# Side-chain requirements of a minibinder against a TlpA family disulfide reductase

The target is a TlpA family protein disulfide reductase from Betaproteobacteria, a relative of thioredoxin.

Target sequence: MSLSNTRRTLLLGGAGLAACGAGALGGYWWLNRGVVAGDEARLLGASFESLDGATLPLSQWRGKTLIVNFWATWCGPCREEMPEFVQAQREFADKGLQFVGIAIDRRPAVERFAKELKVNYPVLLADPAWLEAVKTMGNPQGVLPFTLVFSPQSAVMLRRVGKLKYDEIKAIFA

Starting design, a three-helix minibinder of 70 residues: QYLTPEEREQHRREIFRELRAEQREYNRERGLSGLTREDRAQDRESQELFRRQQERHPREFARQFRRRRQ

The site on the target comprises the segment from T73 to E80, the loop and helix from I104 to R112, and the loop from Q141 to P145, together with P128, L131 and V161 to K163. All structures and outcomes come from computing and comparing modelled interfaces, and none is measured. Each step makes one mutation in the best design so far and is judged against that design.

## Step 1. R20S

When introduced into this binder, R20S is predicted to impair binding severely. R20, in helix 1, only grazes the target's R106, and the serine variant cannot be placed reliably on the target. So marginal a contact does not explain the loss. R20 is retained.

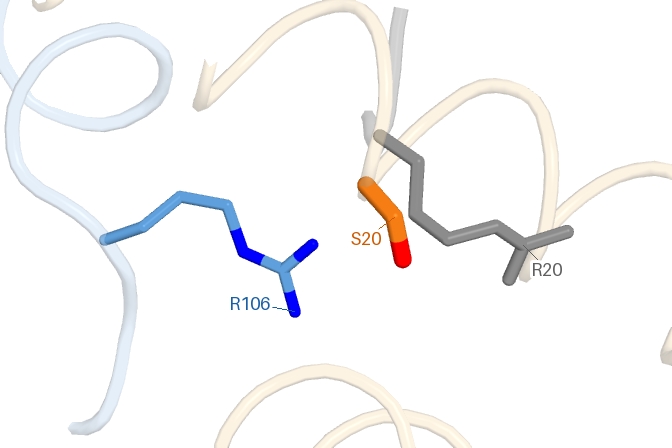
R20S laid onto the earlier pose near target R106, with the old side chain in gray, the new one in orange and the target's residues in blue. These views use one predicted model apiece and draw its polar contacts as dashes; the text goes by what most predictions agree on, which may be fewer bonds.

## Step 2. L19Y

L19Y seems to hurt predicted binding badly. In helix 1, L19 rests against the target's W74 and R106. Tyrosine keeps W74, trades R106 for T73 and A109, and hydrogen-bonds to T73 and the backbone of W74. These additions do not account for the decline, though the larger, more polar side chain may fit poorly here. Leucine stays.

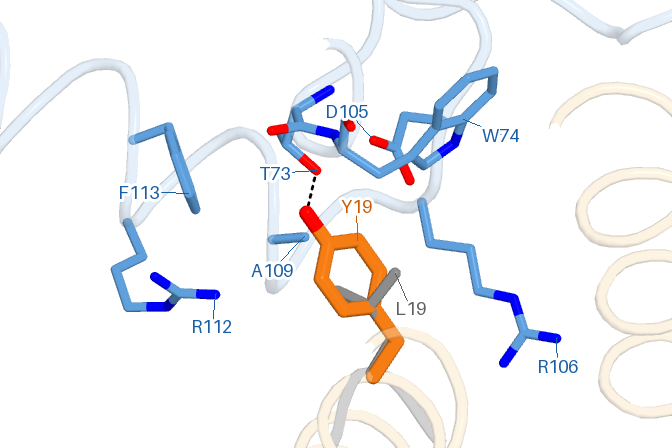
L19Y among target residues including T73, W74, R106 and A109.

## Step 3. F50I

With F50I, predicted affinity for the target worsens sharply. F50, in helix 2, lies against the target's W74, whereas the variant has no dependable bound arrangement. Isoleucine is also hydrophobic, but its short, branched shape probably cannot replace a flat ring against tryptophan. The mutation is dropped.

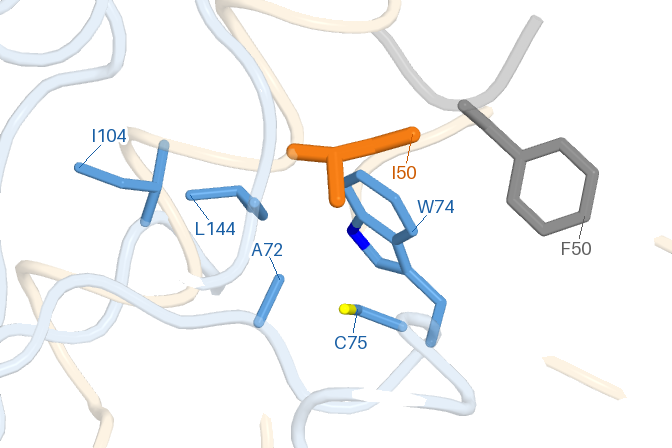
F50I superimposed on the earlier pose, near target W74, C75, I104 and L144.

## Step 4. E22Y

Introducing E22Y is expected to weaken binding greatly. E22, in helix 1, touches the target's P108 and forms a salt bridge with its R112. With tyrosine, the binder's placement becomes uncertain, plausibly because a neutral ring cannot supply that charge pairing. E22 is kept.

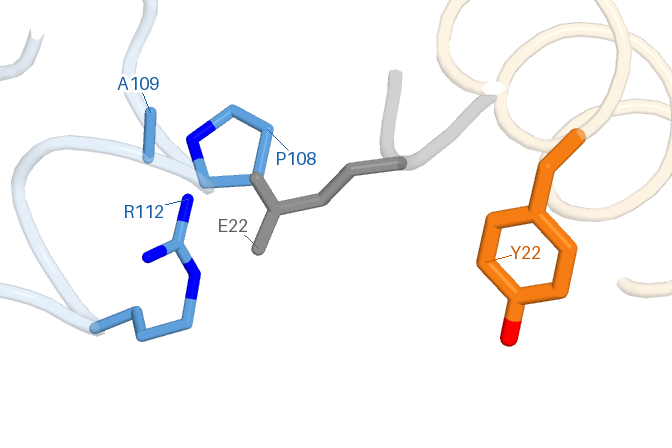
E22Y laid onto the earlier pose, with target P108, A109 and R112.

## Step 5. F50H

F50H appears very harmful to modelled binding. The contact between binder F50 and target W74 again gives way to a complex too uncertain to interpret. Histidine is aromatic but smaller and more polar, suggesting that a ring alone is insufficient. The starting design remains the best so far.

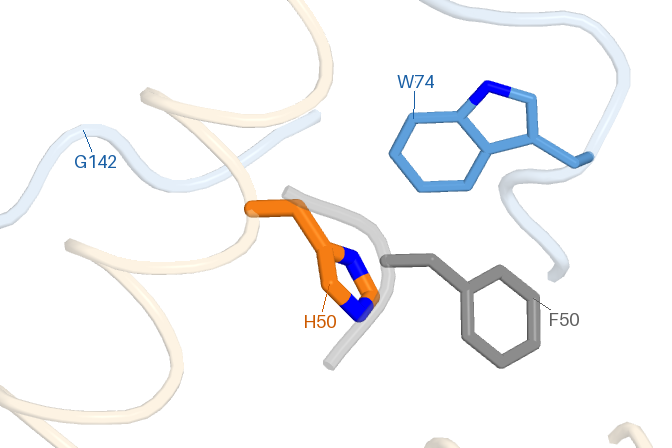
F50H placed on the earlier pose beside target W74 and G142.

## Step 6. Q64W

With Q64W, predicted affinity for the target improves. Q64, in helix 3, hydrogen-bonds to the backbone of target W74; tryptophan instead lies against the target's W74, G76 and R79. Its broad ring probably covers enough surface to outweigh the lost bond.

Elsewhere, binder E60 gains a salt bridge with target K163 and binder E22 settles against target R112, while binder Q53 leaves target W74. These shifts may also contribute. W64 is carried forward.

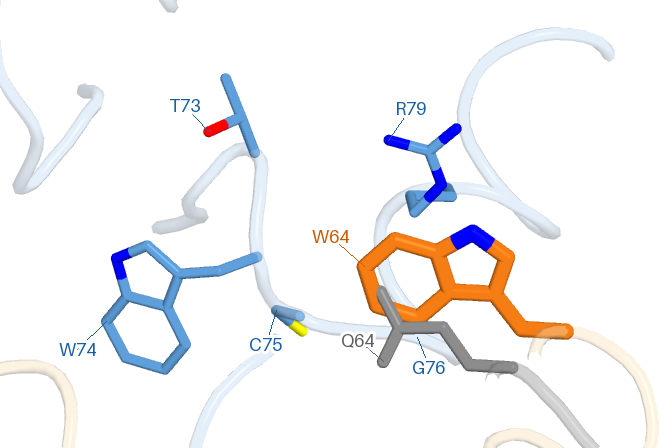
Q64W with target T73, W74, C75, G76 and R79.

## Step 7. S46G

When introduced into the W64 design, S46G is predicted to impair binding. S46, in helix 2, sits against target W74, which glycine scarcely reaches. Binder Q53 regains contact with that tryptophan, apparently without compensating. Both the lost packing and glycine's tendency to loosen helices could be responsible. Serine is retained.

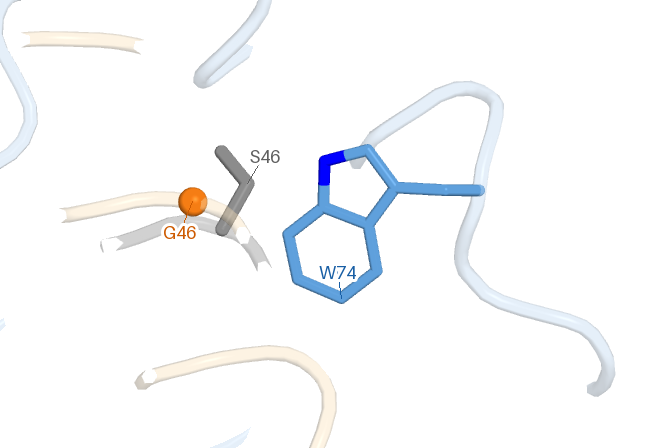
S46G beside target W74.

## Step 8. L19Y in the W64 background

L19Y again seems to hurt predicted binding badly. Leucine here contacts target W74, and this time the tyrosine variant yields no trustworthy complex. Losses in both backgrounds suggest that the position suits a compact aliphatic side chain better than a bulky phenol. L19 stays.

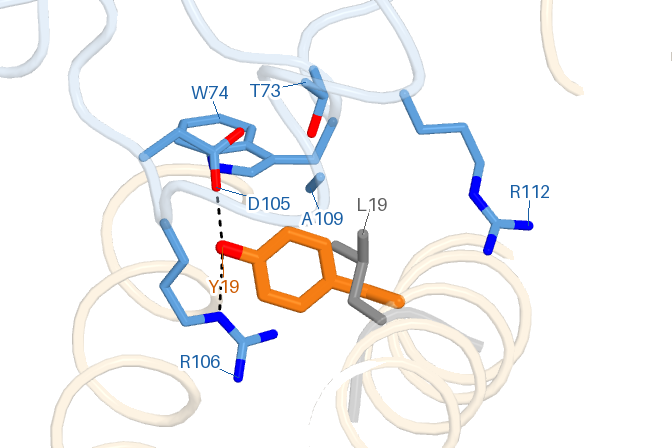
L19Y in the W64 design, near target T73, W74, R106 and A109.

## Step 9. F50L

With F50L, computed affinity falls steeply. Leucine still touches target W74, but binder H57 loses its contact with target P77 and its hydrogen bond to the backbone of target L144. Binder E22 and Q42 gain contacts, hinting that the interface shifts. Taken with isoleucine and histidine, this result suggests that position 50 needs a ring that is both large and nonpolar. F50 is kept.

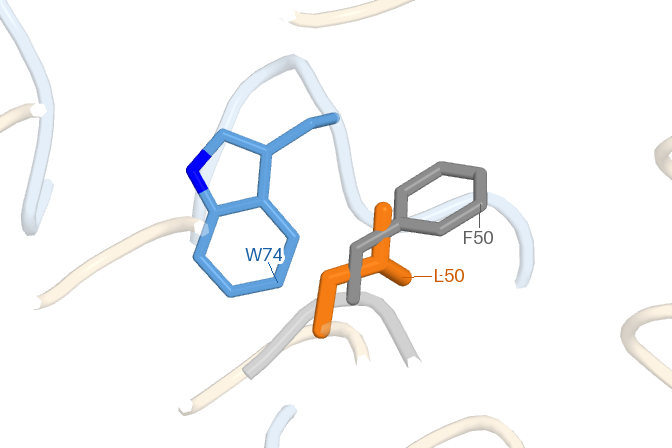
F50L beside target W74.

## Step 10. E60K

Introducing E60K is predicted to impair binding strongly. E60, in helix 3, contacts the target's P77, E80 and K163, pairing with K163 while lying near the like charge of E80. Lysine reverses this arrangement, bridging to E80 and facing the positive K163.

The packing made by the glutamate also disappears, binder F61 leaves target C75 and G76, and binder L19 leaves target W74. The replacement salt bridge probably cannot offset this wider loosening. E60 is retained.

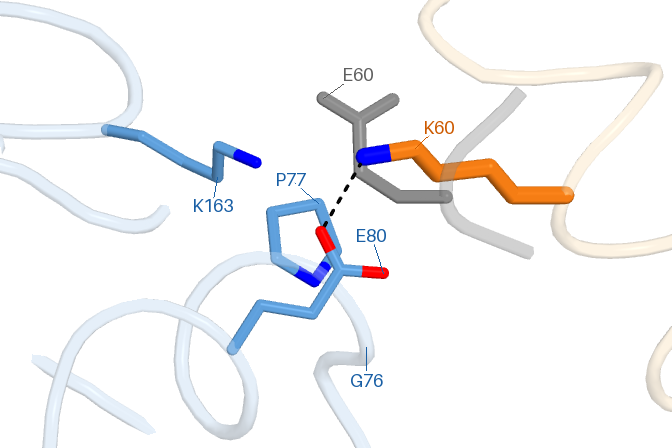
E60K with target G76, P77, E80 and K163.

## Step 11. L49Q

L49Q seems to matter little for predicted binding. At this helix 2 position, glutamine contacts the target's W74 and L131 just as leucine does. Reaching these residues may count for more than being strictly hydrophobic. With no clear gain, L49 stays.

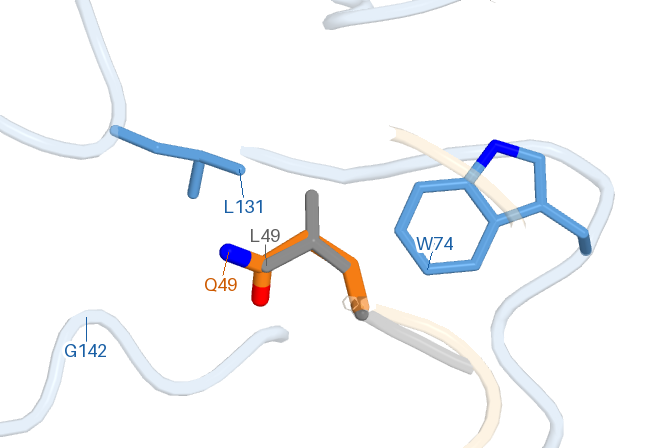
L49Q with target W74, L131 and G142.

## Step 12. H57F

With H57F, predicted affinity for the target improves. H57, in the loop between helices 2 and 3, touches target P77 and hydrogen-bonds to the backbone of target L144. Phenylalanine gives up the bond, keeps P77 and extends to the target's V143 and G162, while binder R56 loses contact with V143.

This largely nonpolar patch appears to suit a hydrophobic ring. New contacts from binder E22 to target A109 and from binder Q42 to target P128 may also help. F57 joins W64 in the best design so far.

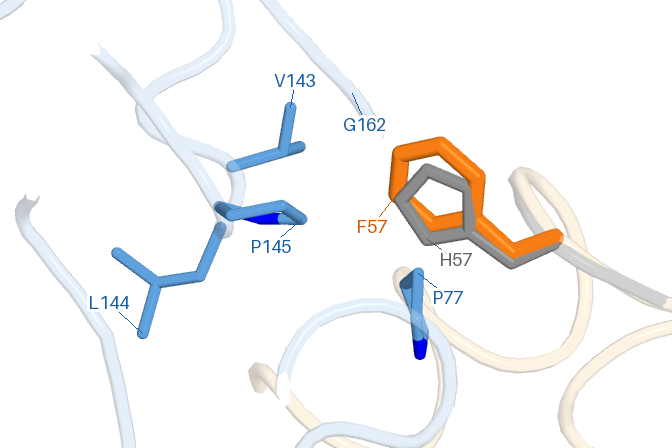
H57F with target P77, V143, L144, P145 and G162.

## Step 13. F57M

When introduced into this design, F57M is expected to impair binding severely. Methionine retains target P77 but loses the target's V143 and G162, and binder S46 parts from target W74 amid other shifts. A flexible chain presumably covers the patch less well than a rigid phenyl ring, despite also being hydrophobic. F57 is kept.

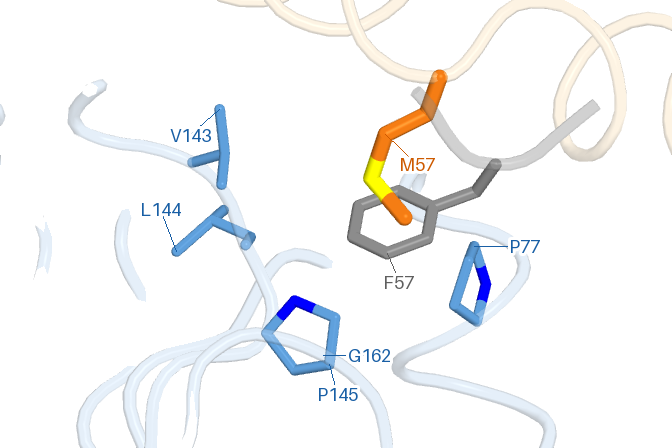
F57M with target P77, V143, L144, P145 and G162.

## Step 14. Q53M

Q53M appears to leave modelled binding about the same. Q53, in helix 2, lies against the target's V143 and L144 and hydrogen-bonds to the L144 backbone. Methionine loses the bond, preserves the packing and also reaches the target's W74 and C75. These additions, with new contacts from binder L49 and R52, may balance the loss. Q53 remains.

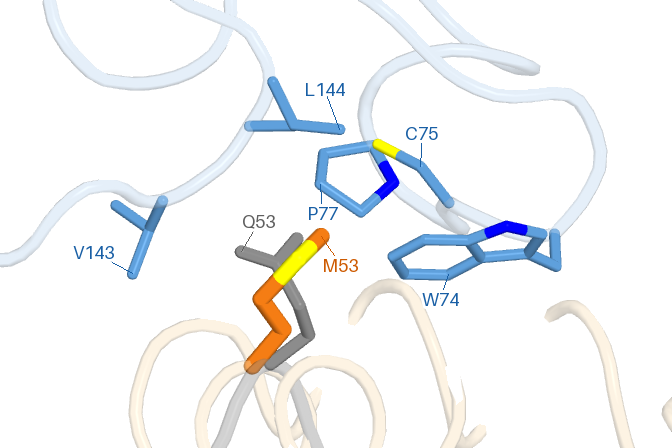
Q53M with target W74, C75, P77, V143 and L144.

## Step 15. Q53W

With Q53W, predicted affinity worsens sharply. Tryptophan leaves the target's V143 and L144, including the backbone hydrogen bond, and lies against its G76 and P77 instead. Binder F57 loses P77 at the same time. The ring is probably too bulky for the space that glutamine and methionine occupy, and so competes with its neighbour. The mutation is discarded.

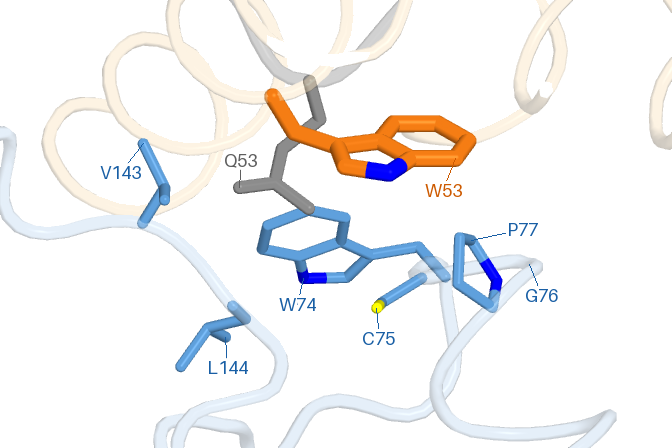
Q53W near target residues including G76, P77, V143 and L144.

## The resulting design and what the target favors

The best design overall carries Q64W and H57F. It is predicted to bind far better than the starting design, and its interface is modelled with confidence.

Final sequence: QYLTPEEREQHRREIFRELRAEQREYNRERGLSGLTREDRAQDRESQELFRRQQERFPREFARWFRRRRQ

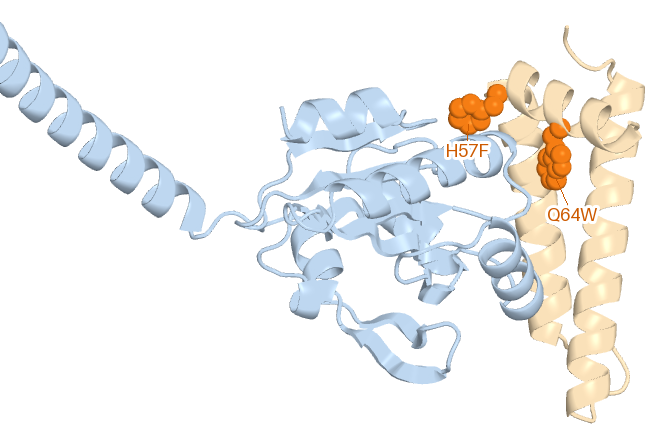
The whole final complex, with the target in pale blue, the binder in pale orange and the changed side chains, F57 and W64, as orange spheres.

The predictions favor a binder that surrounds target W74, here with F16, L19, S46, L49, F50 and W64. They prefer phenylalanine at binder position 50, leucine over tyrosine at 19 and serine over glycine at 46. They also favor broad rings over the original hydrogen-bonding side chains at 64 and 57: tryptophan against the target's W74, G76 and R79, and phenylalanine against its P77, V143 and G162.

Around this core, the favored binder keeps E22 opposite target R112 and E60 opposite target K163. It also keeps R20, for reasons the contacts leave open. There is more freedom at binder position 49, which accepts leucine or glutamine, and at 53, where a slender glutamine or methionine reaches the target's V143 and L144.

The predictions argue against replacing the binder's phenyl rings at 50 and 57 with aliphatic or more polar side chains, placing bulky rings at 19 or 53, and removing or reversing the charges at 20, 22 and 60.